Biochemist: An arginine sits beside a tyrosine in a loop of our target, a rhodanese domain-containing protein from Psittacicella, and a nanobody is modelled against that site.

Target sequence: MSRLQQVKTISIQEVTKLLDENANICLFDMRTEDEYIAAHIPGAVHLTAENFHEEAEHFDENTMIIFYCYRGNASKVQALDLMAQGVENVYSMDGGITAWAKEGYQLVTG

Starting nanobody: QVQLQESGGGLVQAGGSLRLSCAASGSTDNIDRMGWYRQAPGKQREFVAISLVSVLSYAGSVKGRFTISRDNAKNTVYLQMNSLEPEDTAVYYCNVDNEEGEYWGQGTQVTVSA

Predicted complex (target, then binder):
Amino acid sequence: MSRLQQVKTISIQEVTKLLDENANICLFDMRTEDEYIAAHIPGAVHLTAENFHEEAEHFDENTMIIFYCYRGNASKVQALDLMAQGVENVYSMDGGITAWAKEGYQLVTG
Amino acid sequence: QVQLQESGGGLVQAGGSLRLSCAASGSTDNIDRMGWYRQAPGKQREFVAISLVSVLSYAGSVKGRFTISRDNAKNTVYLQMNSLEPEDTAVYYCNVDNEEGEYWGQGTQVTVSA
């Protein structure tokens, strides 16, 4: 831990825009599997080591890797951990799924 | 700071019903998530049902049998538990979240006898 690193964040509005544009992103839900199955952001993948590895086979230099949790705190730690490993295009979604639900954006089951 | 008081637990025969209540007091403005988790002896705490803002979610094992509801005027969340099975035996914990933090009740025992 030799220097301060600033976590990169992204708003729910920016995420909805990226999803609507079918942009080159990968959105990870950091909550438990049961919570993910019960309701999650459309297109999100439940974060496990295996699921991350499977998605990473398709990342390119332009892929935005976006993490979310309930309120955006744990996802900042996750994003910083990846940045420390040299991954630069990593973001934490501000406000998490709670902010998403407050705005009335769609959630899906499955 | 939010304080939580659960009630409504008890002993019931399989097939029976119980209604749990959890009243929140203190700094109750902007409570976003209210819900229920449970922990059976020797097991990890597991998700049962939540209301995230207005979105209701249920664990697969209780869907169709349990119903969560909120009374925002009273800052109270309810869990109506129908068709109870012995596997539903656990301590049920109220969980509440706002921008200041996450809060847990002390738990209420539900015991379902065969």
């Amino acid at each position: 831990m030799s220097r301060l690193q600033q976590v990169k964040t992204i708003s729910i509005q920016e995420v909805t825009k990226l999803l609507d544009e079918n942009a080159n992103i990968c959105l990870f839900d950091m909550r438990t599997e049961d919570e993910y199955i019960a309701a999650h952001i459309p297109g999100a993948v439940h974060l496990t080591a295996e699921n991350f590895h499977e998605e990473a086979e398709h990342f390119d230099e332009n892929t935005m890797i976006i993490f979310y949790c309930y309120r955006g705190n744990a996802s900042k730690v996750q994003a910083l951990d990846l940045m420390a490993q040299g991954v630069e295009n990593v973001y934490s979604m501000d406000g998490g799924i709670t902010a998403w639900a407050k705005e009335g954006y769609q959630l899906v089951t499955g | 700071q939010v304080q939580l008081q659960e009630s409504g637990g008890g002993l019931v025969q399989a097939g029976g019903s119980l209604r749990l209540s959890c009243a929140a007091s203190g700094s109750t403005d902007n409570i976003d998530r209210m819900g229920w988790y449970r922990q059976a002896p020797g097991k990890q705490r597991e998700f049962v049902a939540i209301s995230l803002v207005s979105v209701l979610s249920y664990a697969g094992s209780v869907k169709g049998r349990f119903t969560i509801s909120r009374d925002n005027a009273k800052n109270t969340v309810y869990l109506q538990m129908n068709s109870l099975e012995p596997e539903d035996t656990a301590v049920y914990y109220c969980n509440v979240d706002n921008e200041e933090g996450e809060y847990w009740g002390q738990g209420t025992q539900v015991t379902v006898s065969a």

Structural biologist: All structures and binding outcomes here are computed, not measured. Numbering is sequential along each chain, not by an antibody scheme. Mutated residues are the nanobody's, and those they touch are the target's.

Biochemist: In CDR3, N98 makes a backbone hydrogen bond with R71, and E99 a salt bridge with K102. Is binding better after N98Q+E99W?

Structural biologist: No, it's predicted to be far worse, so the starting design remains the parent sequence. No reliable pose emerges, leaving the cause unclear.

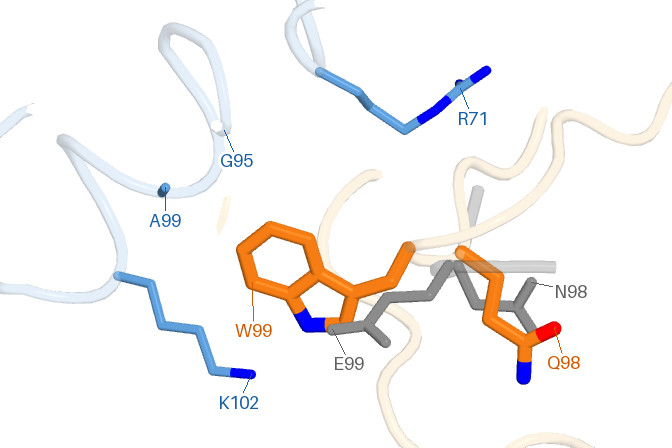
N98Q+E99W near R71 and K102, with old side chains gray, new ones orange and target residues blue. Each close-up shows one of several predicted models, with close polar atoms joined by dashes; the text follows the consensus of the predictions, so the two can differ.

Biochemist: In CDR2, L52 lies against Y70, I97, T98 and A101, and V53 against A101 and K102. What should L52M+V53Y do?

Structural biologist: It's expected to enhance binding, and becomes the parent sequence. Both positions keep their partners, though nanobody D32 loses its salt bridge with K102. The larger side chains may cover this helix more fully.

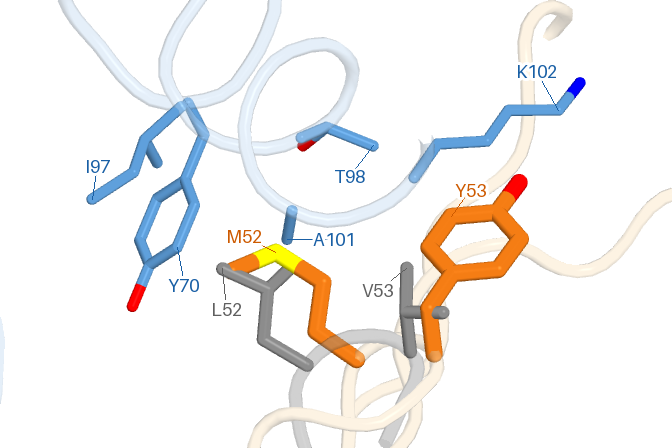
L52M+V53Y beside target Y70, I97, T98, A101 and K102.

Biochemist: M52 holds that patch, Y58 grazes A38, and E99 now only brushes R71. Is M52F+Y58A+E99L an improvement or a liability?

Structural biologist: A major predicted liability. F52 trades T98 for L107, A58 makes no lasting contact, and nanobody F47 loses E35. A rigid ring may fit poorly at 52, but the mutations can't be separated.

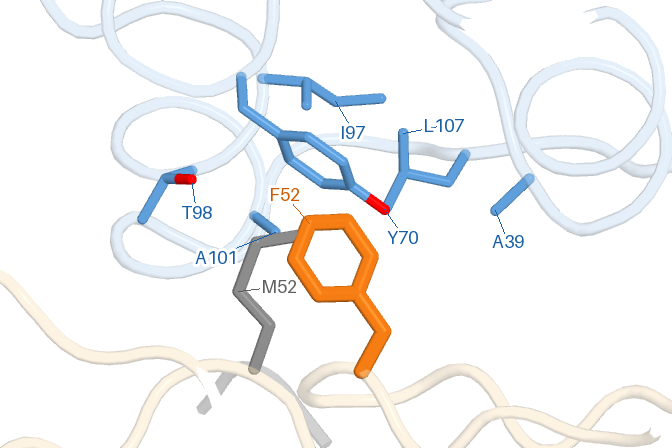
M52F among target Y70, I97, T98, A101 and L107.

Biochemist: Further along CDR2, S54 has no stable partner and V55 touches L107. Would binding be better or worse after S54K+V55Y?

Structural biologist: Better, by prediction, and both carry forward. K54 reaches G104, while Y55 rests on A101 and L107 and hydrogen-bonds to the Y105 backbone. Together they probably extend the grip onto the loop beyond the helix.

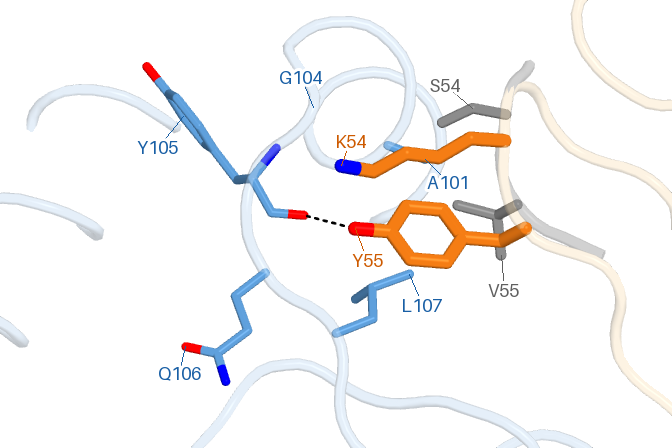
S54K+V55Y beside target A101, G104, Y105 and L107.

Biochemist: D32, in CDR1, touches T98 and forms a salt bridge with R71, where N98 bonds too. Would D32H+N98Q be a step backward?

Structural biologist: Yes, modelled binding worsens sharply. Q98 keeps the backbone bond, but H32 touches only T98. Losing the charge pair is the likely cost.

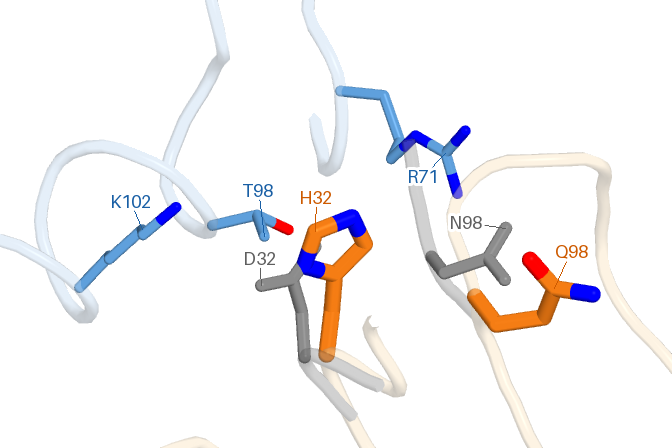
D32H+N98Q near target R71 and T98.

Biochemist: With D32 still on R71, and Y55 on A101, L107 and the Y105 backbone, how does D32G+Y55T alter the interaction?

Structural biologist: The predicted interaction is diminished. G32 hardly reaches the target, and T55 keeps only L107. Glycine has no charge to offer, and threonine is probably too short.

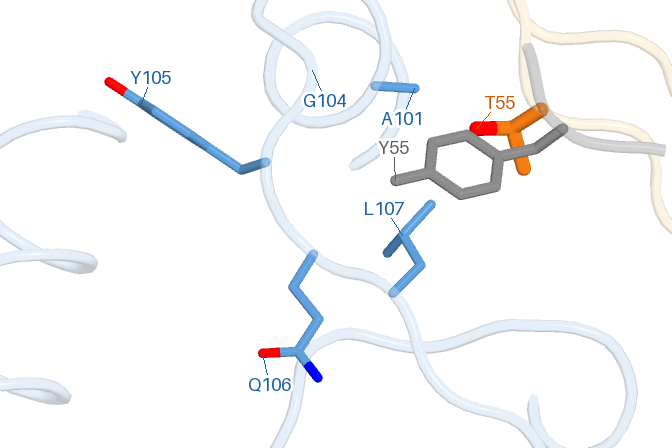
Y55T beside target A101, Y105 and L107.

Biochemist: In CDR2, I50 contacts Y70 and S57 skims A38 and A39, while N98 bonds to R71. Is binding better after I50M+S57G+N98L?

Structural biologist: Better, yes, in the model, giving a new parent sequence. M50 and G57 touch the target only lightly, and L98 retains the backbone bond. Nanobody Y55 adds a hydrogen bond to the G104 backbone and nanobody A59 meets D34, so the gain may be indirect.

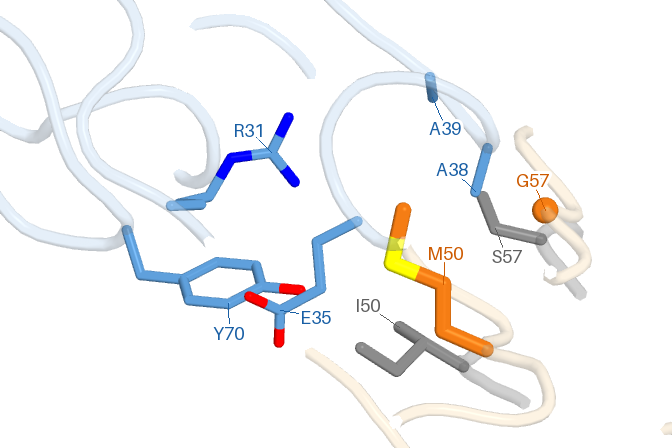
I50M+S57G near target R31, A38, A39 and Y70.

Biochemist: D32 pairs with R71, and L56, in CDR2, just grazes A38. What effect do you expect from D32Y+L56Y?

Structural biologist: It's expected to diminish binding greatly. Y32 lies against R71 and T98, and Y56 finds no steady partner. Packing apparently can't substitute for the salt bridge.

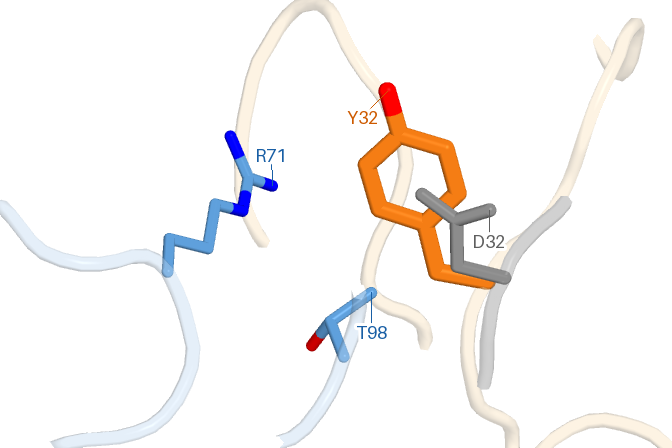
D32Y beside target R71 and T98.

Biochemist: Y53 covers A101 and K102, and L56 is still near A38. Does Y53L+L56F help or hurt?

Structural biologist: It hurts predicted binding badly. The complex has no trustworthy pose, so contacts can't explain why.

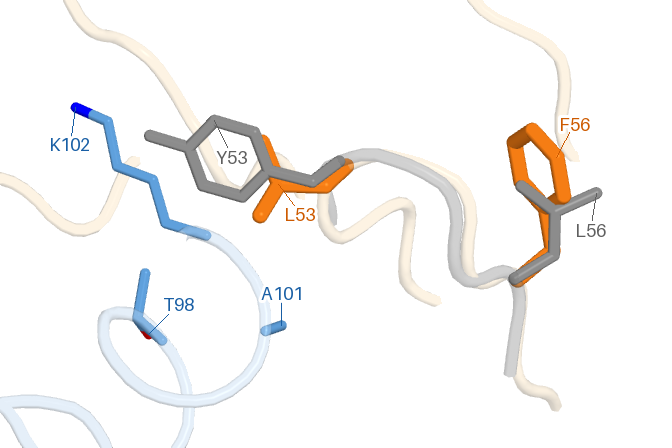
Y53L+L56F with target T98, A101 and K102.

Biochemist: M52 now rests on I97 and A101, beside Y53 on A101 and K102. Better or worse after M52L+Y53N?

Structural biologist: Much worse, the prediction says. L52 adds T98 and N53 hydrogen-bonds to the A101 backbone, yet nanobody K54 and Y55 both lose G104. The original pair may help position those neighbours.

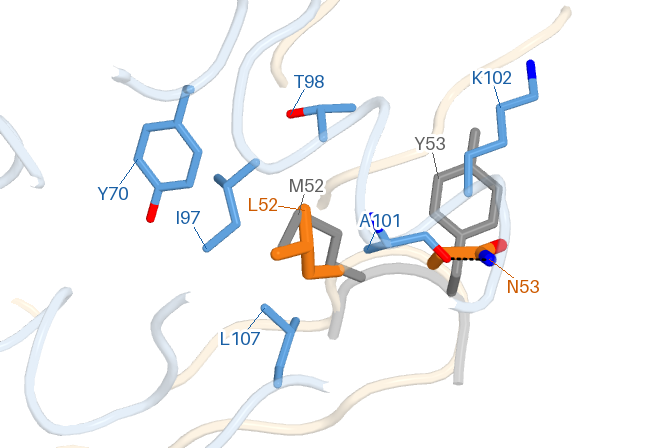
M52L+Y53N beside target I97, T98, A101 and K102.

Biochemist: In CDR3, D97 forms a salt bridge with R71, and L98 a backbone bond. Is D97I+L98I a step backward?

Structural biologist: Yes, a long one for computed binding. Nanobody I97 packs against Y70 and R71, I98 hardly touches R71, and nanobody D32 loses its salt bridge too. The arginine is probably left without compensating charge.

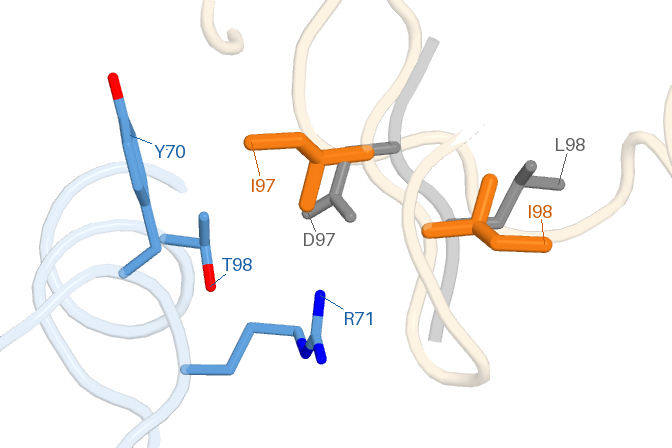
D97I+L98I near target Y70 and R71.

Biochemist: CDR1's R33 leans on Y70, Y55 bonds to the G104 and Y105 backbones, and D97 pairs with R71. How does R33Y+Y55F+D97F change the interaction?

Structural biologist: It's greatly diminished in the model. Y33 hydrogen-bonds to Y70 and F97 packs there, but D97's salt bridge is gone. F55 keeps A101 and L107 without the hydrogen bonds. Either polar loss could be responsible.

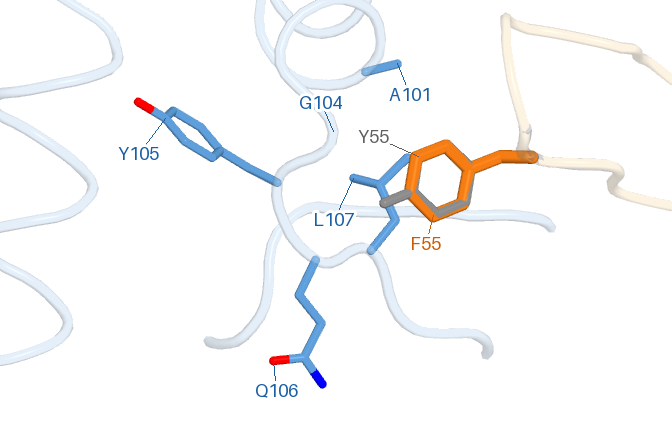
Y55F beside target A101, G104, Y105 and L107.

Biochemist: Y53 sits on A101 and K102, and L98 bonds to R71. Is binding better after Y53I+L98K?

Structural biologist: No, it's predicted to be far worse. Both keep those contacts, but nanobody M52 loses A101, and nanobody K54 and Y55 lose G104. CDR2 may shift without the ring at 53, and lysine may be unwelcome near R71.

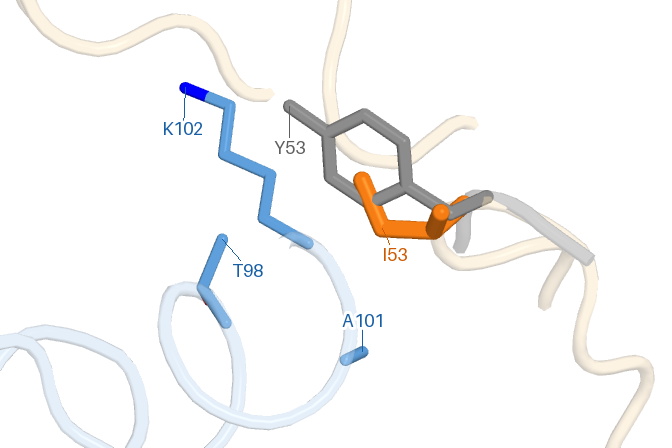
Y53I beside target A101 and K102.

Biochemist: Given D32's salt bridge and Y55's backbone partners, what is the expected effect of D32N+Y55F?

Structural biologist: Binding is expected to fall steeply. N32 keeps T98, and F55 keeps A101 and L107, but the salt bridge and hydrogen bonds vanish. Shapes barely change, which suggests that the charge, the hydroxyl or both matter.

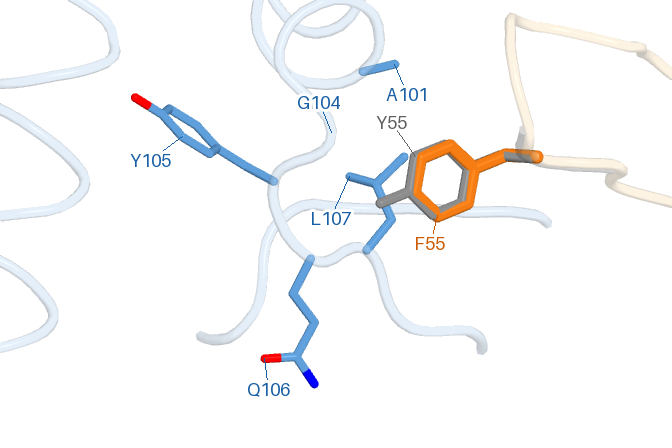
Y55F near target G104, Y105 and L107.

Biochemist: D32 meets R71 and T98, R33 meets Y70, and L56 brushes A38. Is D32W+R33Y+L56F an asset or a liability?

Structural biologist: A severe liability, as computed, with no dependable pose. Losing D32's charge could contribute, but no contacts are available to confirm that.

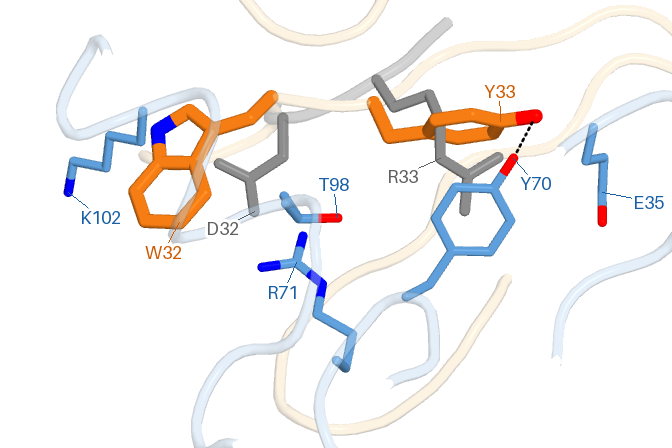
D32W+R33Y with target Y70, R71 and T98.

Biochemist: M52 touches I97 and A101, while Y55 spans A101, L107 and the loop backbone. Better or worse after M52I+Y55S?

Structural biologist: Worse, according to the prediction. I52 keeps only A101, S55 scarcely reaches L107, and nanobody K54 leaves G104. The shorter side chains probably lack the reach.

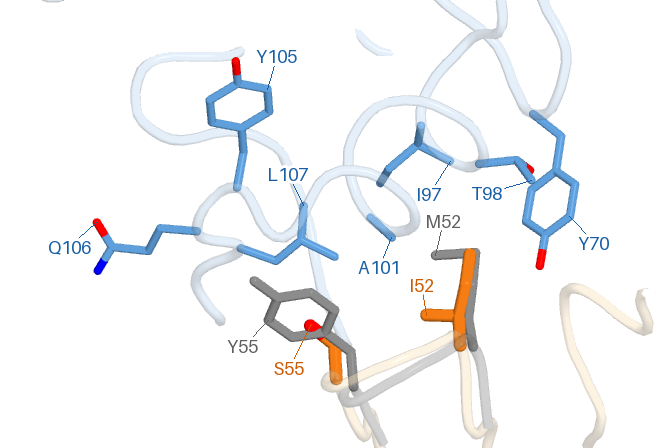
M52I+Y55S beside target I97, A101 and L107.

Biochemist: D32 holds R71, R33 contacts Y70, and Y53 covers A101 and K102. Would D32F+R33L+Y53F be a step backward?

Structural biologist: Yes, predicted binding worsens drastically. Without a credible pose, I can't apportion the blame.

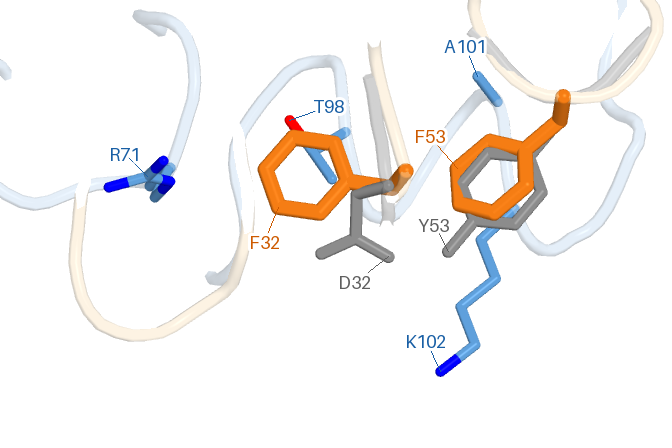
D32F+Y53F with target R71, T98, A101 and K102.

Biochemist: Which design comes out best?

Structural biologist: The parent sequence from round seven, carrying I50M+L52M+V53Y+S54K+V55Y+S57G+N98L. It's predicted to bind far better than the start, with a confidently modelled interface.

Final nanobody: QVQLQESGGGLVQAGGSLRLSCAASGSTDNIDRMGWYRQAPGKQREFVAMSMYKYLGYAGSVKGRFTISRDNAKNTVYLQMNSLEPEDTAVYYCNVDLEEGEYWGQGTQVTVSA

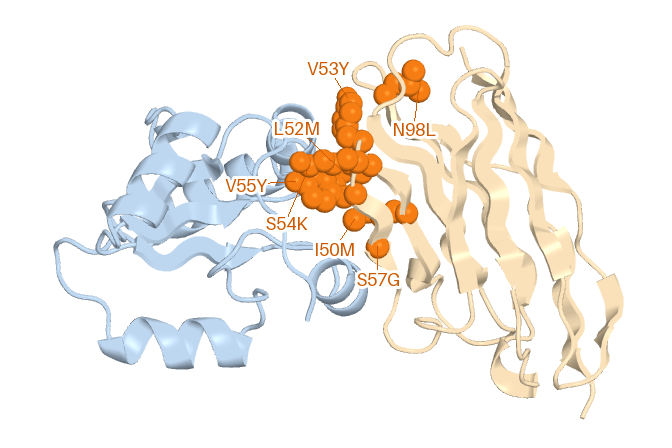
The final complex, target pale blue and nanobody pale orange, with changed side chains as orange spheres.

Biochemist: So what does this target want from a binder?

Structural biologist: The predictions favor acidic side chains at nanobody positions 32 and 97, facing target R71, with a backbone bond to it from 98. In CDR2 they favor methionine at 52 on target I97 and A101, tyrosine at 53 over A101 and K102, lysine at 54 by G104, and tyrosine at 55, whose ring covers L107 while its hydroxyl can reach the loop backbone. Nanobody R33 stays on target Y70, and framework Y37 and F47 hold the helix around target E35.

They disfavor neutralizing either aspartate, shrinking either CDR2 tyrosine, or removing the hydroxyl at 55. Every round combines mutations, so these individual preferences remain inferences.